Designing a minibinder against the lipoprotein Blc

A tryptophan in a loop rich in nonpolar residues is the landmark of this site on Blc, an outer membrane lipoprotein from Azohydromonas. Beside that loop lie several strands and further, more polar loops. The binder is a 65-residue minibinder with two helices.

Target sequence: MATAVPLAVAHFRVARQAPVATAPLLDLRRYAGRWFEIARLPLTTERECDSDVTATYTLLGRDRLRIVNSCYTRDGVLEEVRGVARPTGSDGAKLEVCFMPKALRWLPGSWAPYWVLHVDPDYGAAVVGTPDRKHLWLLSRSPFMDDSQLQRLLLHARAQGFDTTQLMRTPQGVHRS

Starting binder: VIFSDDNSIFSDEEIILYVIFYFVIKDAIKKASDSGDEELKEILKDLLNKMSDQFSEKILDRAVR

All structures here are computed, and every change in binding is a prediction rather than a measurement. Mutations are always in the binder. Each variant is made from, and compared with, the baseline, meaning the best design so far.

1. Suppose someone swapped in Y to E at position 18 and A to V at position 63. Would that be an upgrade for binding? Prediction: No, a downgrade. In the baseline, Y18 on the first helix touches target L107 and hydrogen-bonds to the P108 backbone, while A63 on the second lies against target F99. The variant cannot be placed reliably, so blame is uncertain, though branched valine may not fit.

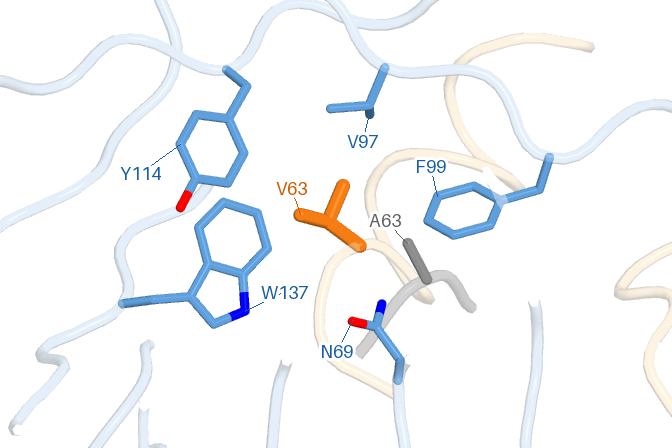
A to V at position 63 near target N69 and F99, with the old side chain gray, the new one orange and target residues blue. Dashes in these pictures mark polar contacts in a single prediction; the text counts only contacts that most of the models share.

2. If a variant had S to Q at position 56, E to H at 57 and R to Y at 65, would it lose grip? Prediction: Yes, its grip would loosen greatly. No dependable pose emerges. Baseline S56 hydrogen-bonds backbone to backbone with target G109, an approach that may leave no room for glutamine. E57, against target H135, or the loosely engaged R65 could also matter.

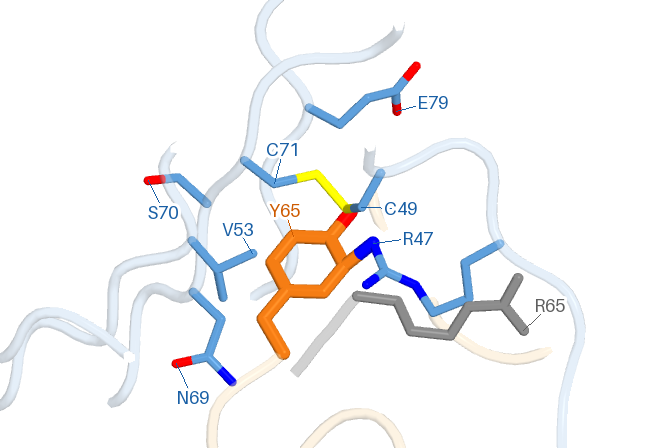
R to Y at position 65, near target R47, C49 and N69.

3. Would Y to N at position 18 with S to A at 52 make a stronger or a weaker candidate? Prediction: Neither; it seems equivalent. N18 only grazes target L107 and P108, giving up the tyrosine's hydrogen bond, while A52 meets P108 as serine does. That bond appears dispensable here.

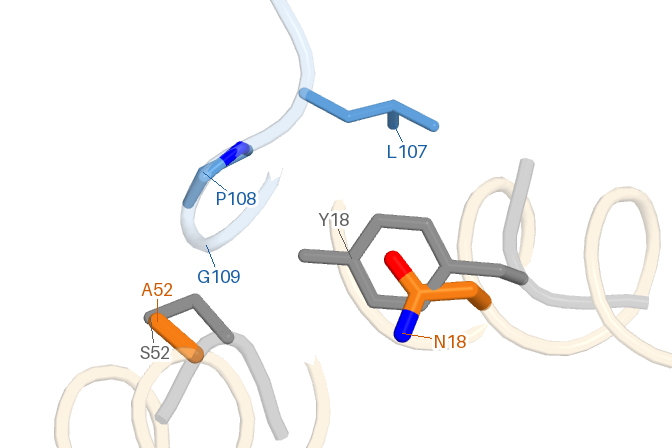
Y to N at position 18 and S to A at 52, with target L107, P108 and G109.

4. If we introduced N to Y at position 7 and F to H at 55, should we expect the binder to improve? Prediction: Yes, improvement expected. In the binder's opening loop, residue 7 trades target E80 and V81 for R82, whose side chain can suit an aromatic neighbour. H55 keeps the contact with target M100 and adds a hydrogen bond to the G109 backbone, which phenylalanine's ring cannot make. Either could help, and both join the baseline.

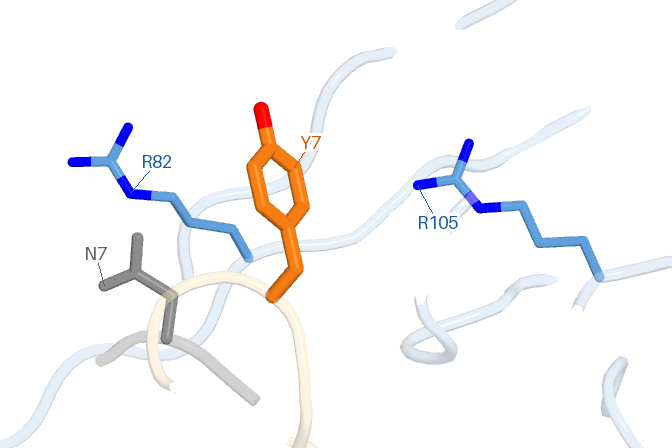
N to Y at position 7 with target R82 and R105, the old binder overlaid on the new pose.

5. Suppose someone swapped in I to P at position 9, I to M at 59 and D to E at 61. Would binding get an upgrade? Prediction: Yes, an upgrade. P9 keeps target V81 and F99 and may stiffen the binder's loop. Flexible M59 exchanges target A112 for C98. The longer E61 retains hydrogen bonds to target T44 and H135 and reaches both the backbone and side chain of T45, partners well suited to a carboxylate. Credit cannot be divided, and all three carry forward.

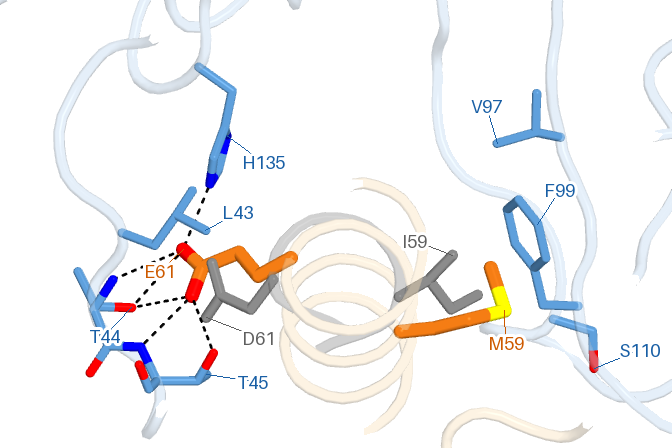
D to E at position 61 and I to M at 59, with target T44, T45, F99 and H135.

6. With Y to Q at position 7, F to Y at 10 and E to Q at 61, would the binder lose grip? Prediction: Yes, it would loosen sharply. Q7 keeps a backbone hydrogen bond with target R82 but leaves E80 and V81, and Y10 still touches target M100. Q61 loses the hydrogen bonds to target T45 and H135, suggesting that a neutral amide replaces the carboxylate poorly.

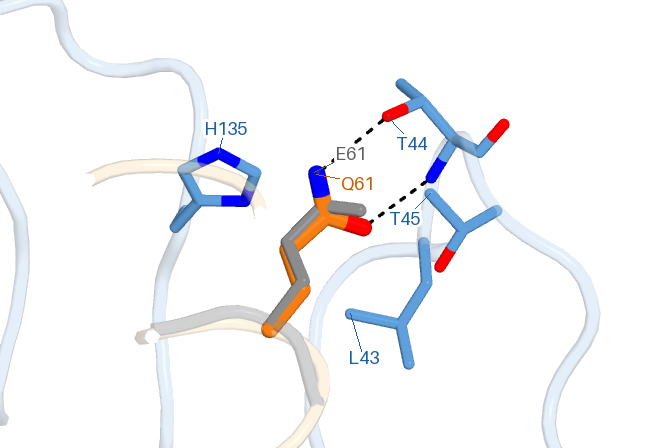
E to Q at position 61, beside target T44, T45 and H135.

7. Would R to S at position 62 with A to Q at 63 be a stronger or a weaker candidate? Prediction: Much weaker, it seems. Residue 62 has no lasting target contact either way. Q63 still touches target F99, but its backbone no longer hydrogen-bonds to N69. The longer side chain may displace the helix end, though serine could also weaken the helix.

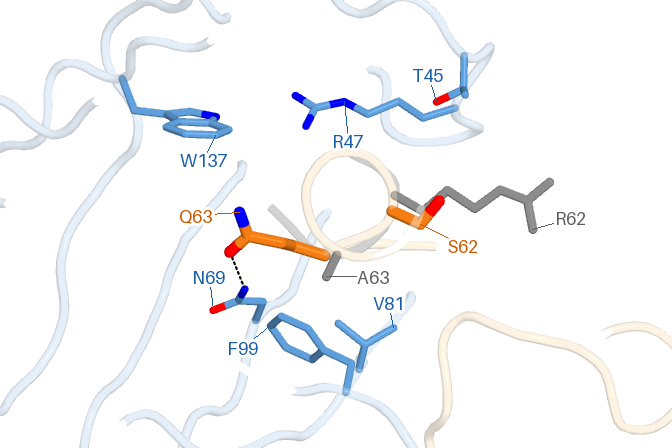
A to Q at position 63 and R to S at 62, with target R47, N69 and F99.

8. If we introduced Y to F at position 7 and L to A at 60, should we expect improvement? Prediction: No, expect no meaningful change. F7 holds on to target V81 and R82, so the hydroxyl looks optional. A60 merely brushes target A112 and W137, where leucine makes firm contact, yet the pair carries no evident cost.

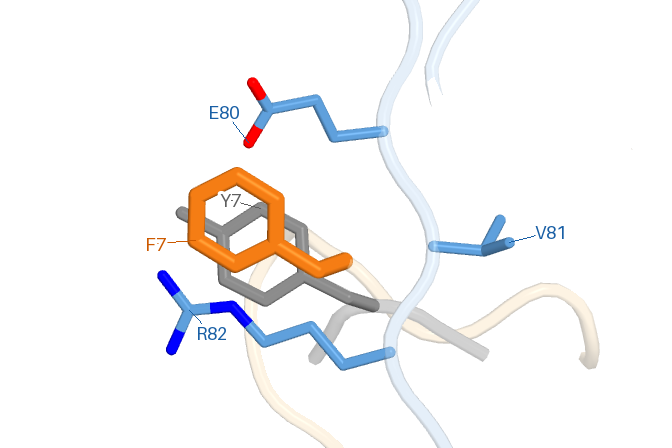
Y to F at position 7, along target E80, V81 and R82.

9. Suppose someone swapped in Y to N at position 7, P to E at 9 and A to E at 63. Would that be an upgrade? Prediction: No, a steep downgrade. The modelled complex is too uncertain to read. Baseline P9 and A63 both touch target F99, so these mutations may put charges against a nonpolar surface, while also removing the ring beside target R82.

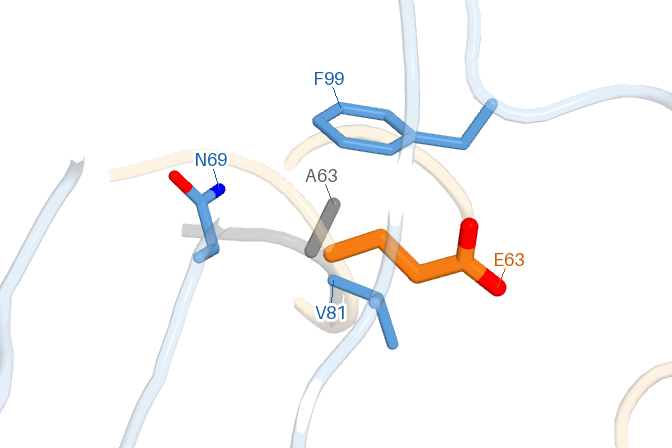
A to E at position 63, near target N69, V81 and F99.

10. If a variant had S to Q at position 56, E to Y at 61 and R to Q at 62, would it lose grip? Prediction: Yes, its grip would loosen drastically. It finds no trustworthy placement. R62 has no stable target contact to lose, so likelier causes are crowding at target G109 and removal of the carboxylate that engages target T44, T45 and H135.

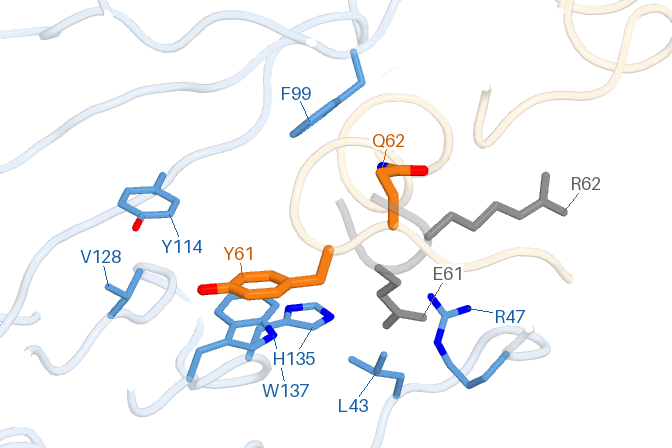
E to Y at position 61 and R to Q at 62 near target L43, R47 and H135, the variant overlaid on the baseline pose.

11. Would E to K at position 57, E to R at 61 and A to S at 63 make a stronger or a weaker candidate? Prediction: Weaker, it seems. K57 brings a positive charge close to target K134. R61 touches target L43 and H135 but forms none of glutamate's hydrogen bonds. Small S63 preserves alanine's contacts, so the charge reversals are the more plausible cause.

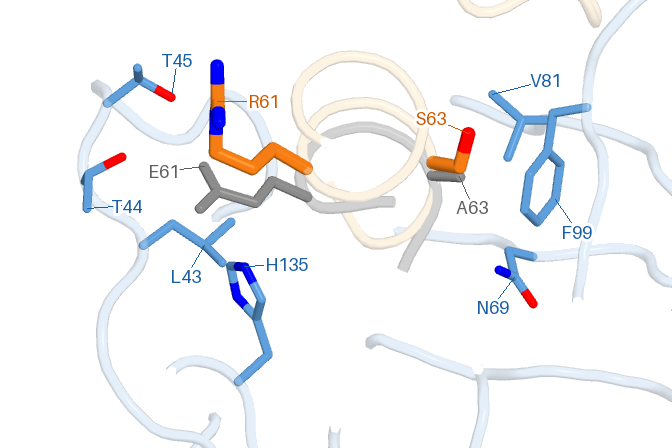
E to R at position 61 and A to S at 63, with target T44, T45, N69 and H135.

12. If we introduced Y to F at position 18 and L to F at 60, should we expect improvement? Prediction: No, expect a large decline. F18 touches target L107 but cannot hydrogen-bond to P108, a loss tolerated in variant 3. F60 extends beyond target A112 and W137 to V97, Y114 and T130. The added contacts do not explain the decline, though the ring may be too bulky there.

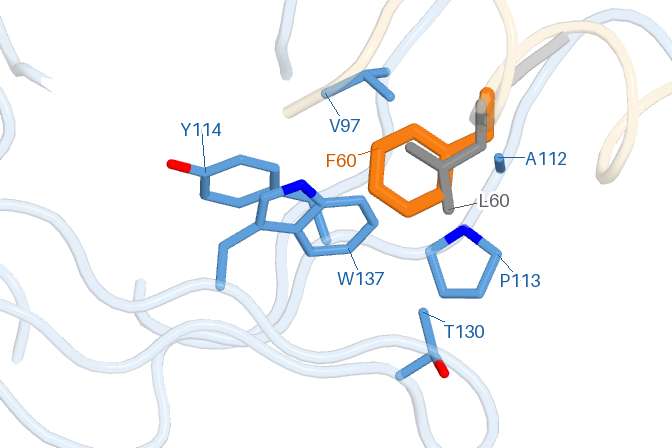
L to F at position 60, among target V97, A112, Y114, T130 and W137.

13. Suppose someone swapped in S to A at position 52 and V to F at 64. Would that be an upgrade? Prediction: Yes, an upgrade. Residue 52 stays against target P108. Where valine hardly reaches the target, F64 settles among N69, V97, F99, Y114 and W137, and its backbone hydrogen-bonds to W137. Filling this largely aromatic pocket is the likely gain, although it is not tested alone. Both mutations enter the baseline.

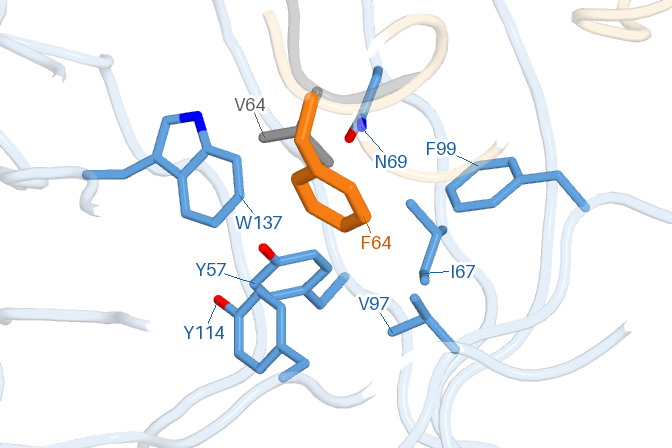
V to F at position 64, among target N69, V97, F99, Y114 and W137.

14. With Y to F at position 22 and E to K at 42, would the binder lose grip? Prediction: No, its grip stays about the same. Either ring at 22 rests on target W106, the landmark tryptophan, and on L107 and P108, a nonpolar patch with little apparent need for a hydroxyl. Residue 42 stays clear of the target.

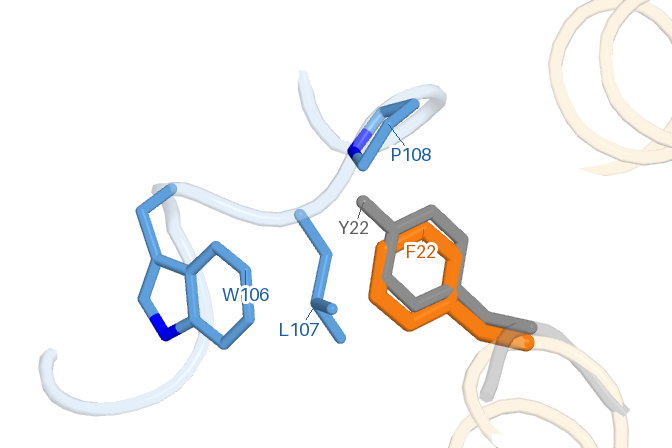
Y to F at position 22, against target W106, L107 and P108.

15. Would K to Q at position 45 with N to D at 49 be a stronger or a weaker candidate? Prediction: Neither; it seems equivalent. These second-helix positions form no persistent target contact before or after, which probably explains why their charges matter so little.

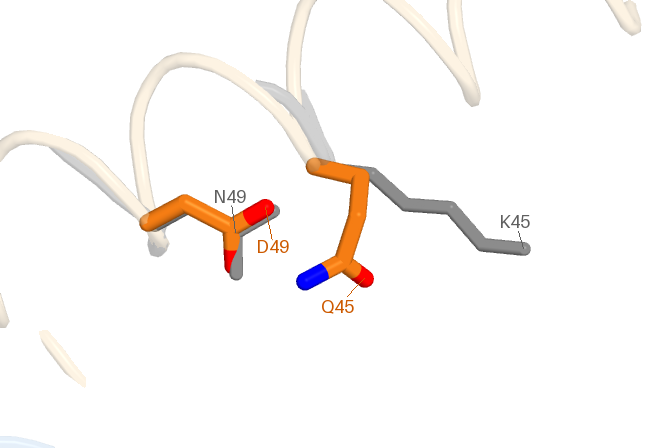
K to Q at position 45 and N to D at 49, with no target residue close enough to draw.

16. If we introduced I to E at position 20 and Y to F at 22, should we expect improvement? Prediction: No, expect little change. Residue 20 lies outside the interface whether nonpolar or charged, and F22 again reproduces the tyrosine's contacts with target W106, L107 and P108.

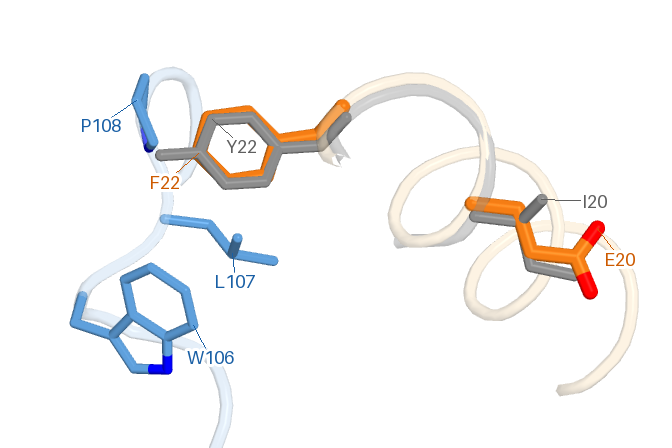
Y to F at position 22 and I to E at 20, with target W106, L107 and P108.

17. Suppose someone swapped in I to L at position 15, Y to F at 22 and K to Q at 45. Would that be an upgrade? Prediction: No, more of a wash. L15 adds target M100 and L104 to isoleucine's contact with P101, without evident benefit. F22 keeps its partners, and Q45 remains off the interface.

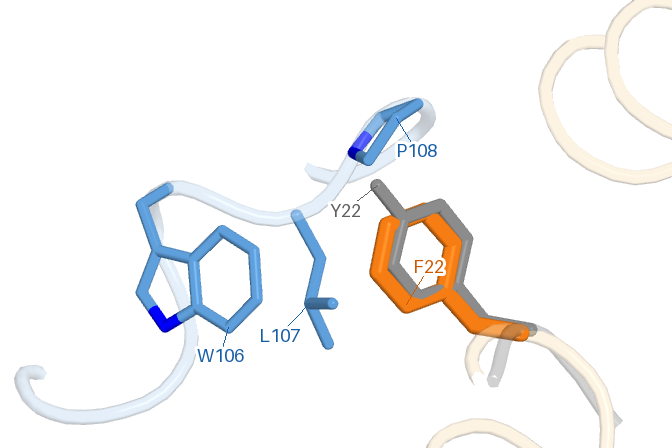
Y to F at position 22, beside target W106, L107 and P108.

18. With Y to F at position 22 and S to A at 56, would the binder lose grip? Prediction: No, its grip is essentially unchanged. F22 behaves as before. Like serine, A56 touches target G109 and A112 and keeps the backbone hydrogen bond with G109, suggesting that smallness matters more here than the hydroxyl.

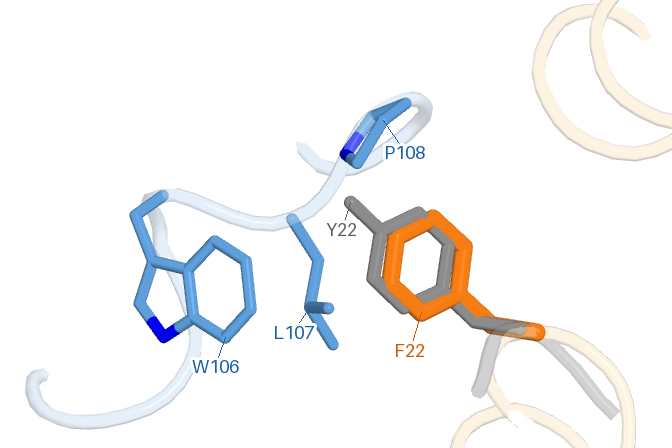
Y to F at position 22, with target W106, L107 and P108.

The best design overall is variant 13, which combines its mutations with those of variants 4 and 5. It has a confidently modelled interface and is predicted to bind far better than the starting binder.

Final binder: VIFSDDYSPFSDEEIILYVIFYFVIKDAIKKASDSGDEELKEILKDLLNKMADQHSEKMLERAFR

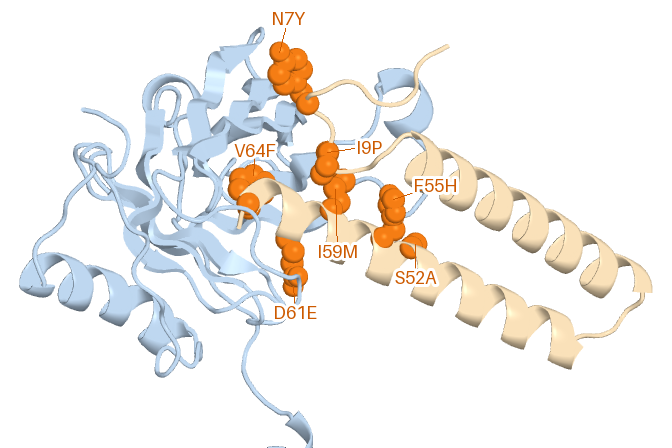
The final complex, with the target pale blue, the binder pale orange and side chains that differ from the start as orange spheres.

What does this target want from a binder? The predictions, drawn from mutations made in groups, favor phenylalanine at binder position 64, in the pocket by target F99, Y114 and W137, and glutamate at 61, facing target T44, T45 and H135. They favor an aromatic ring at 7 beside target R82, serine or alanine at 56 against target G109, and alanine at 63 by target N69. Binder P9, H55 and M59 sit along the target's F99 and M100, and either tyrosine or phenylalanine at 22 covers target W106.

The predictions argue against larger side chains at binder positions 56 and 63, phenylalanine at 60, loss of the acid at 61 and lysine at 57 near target K134. Mutations away from the interface, at 20, 42, 45 and 49, offer no computed gain.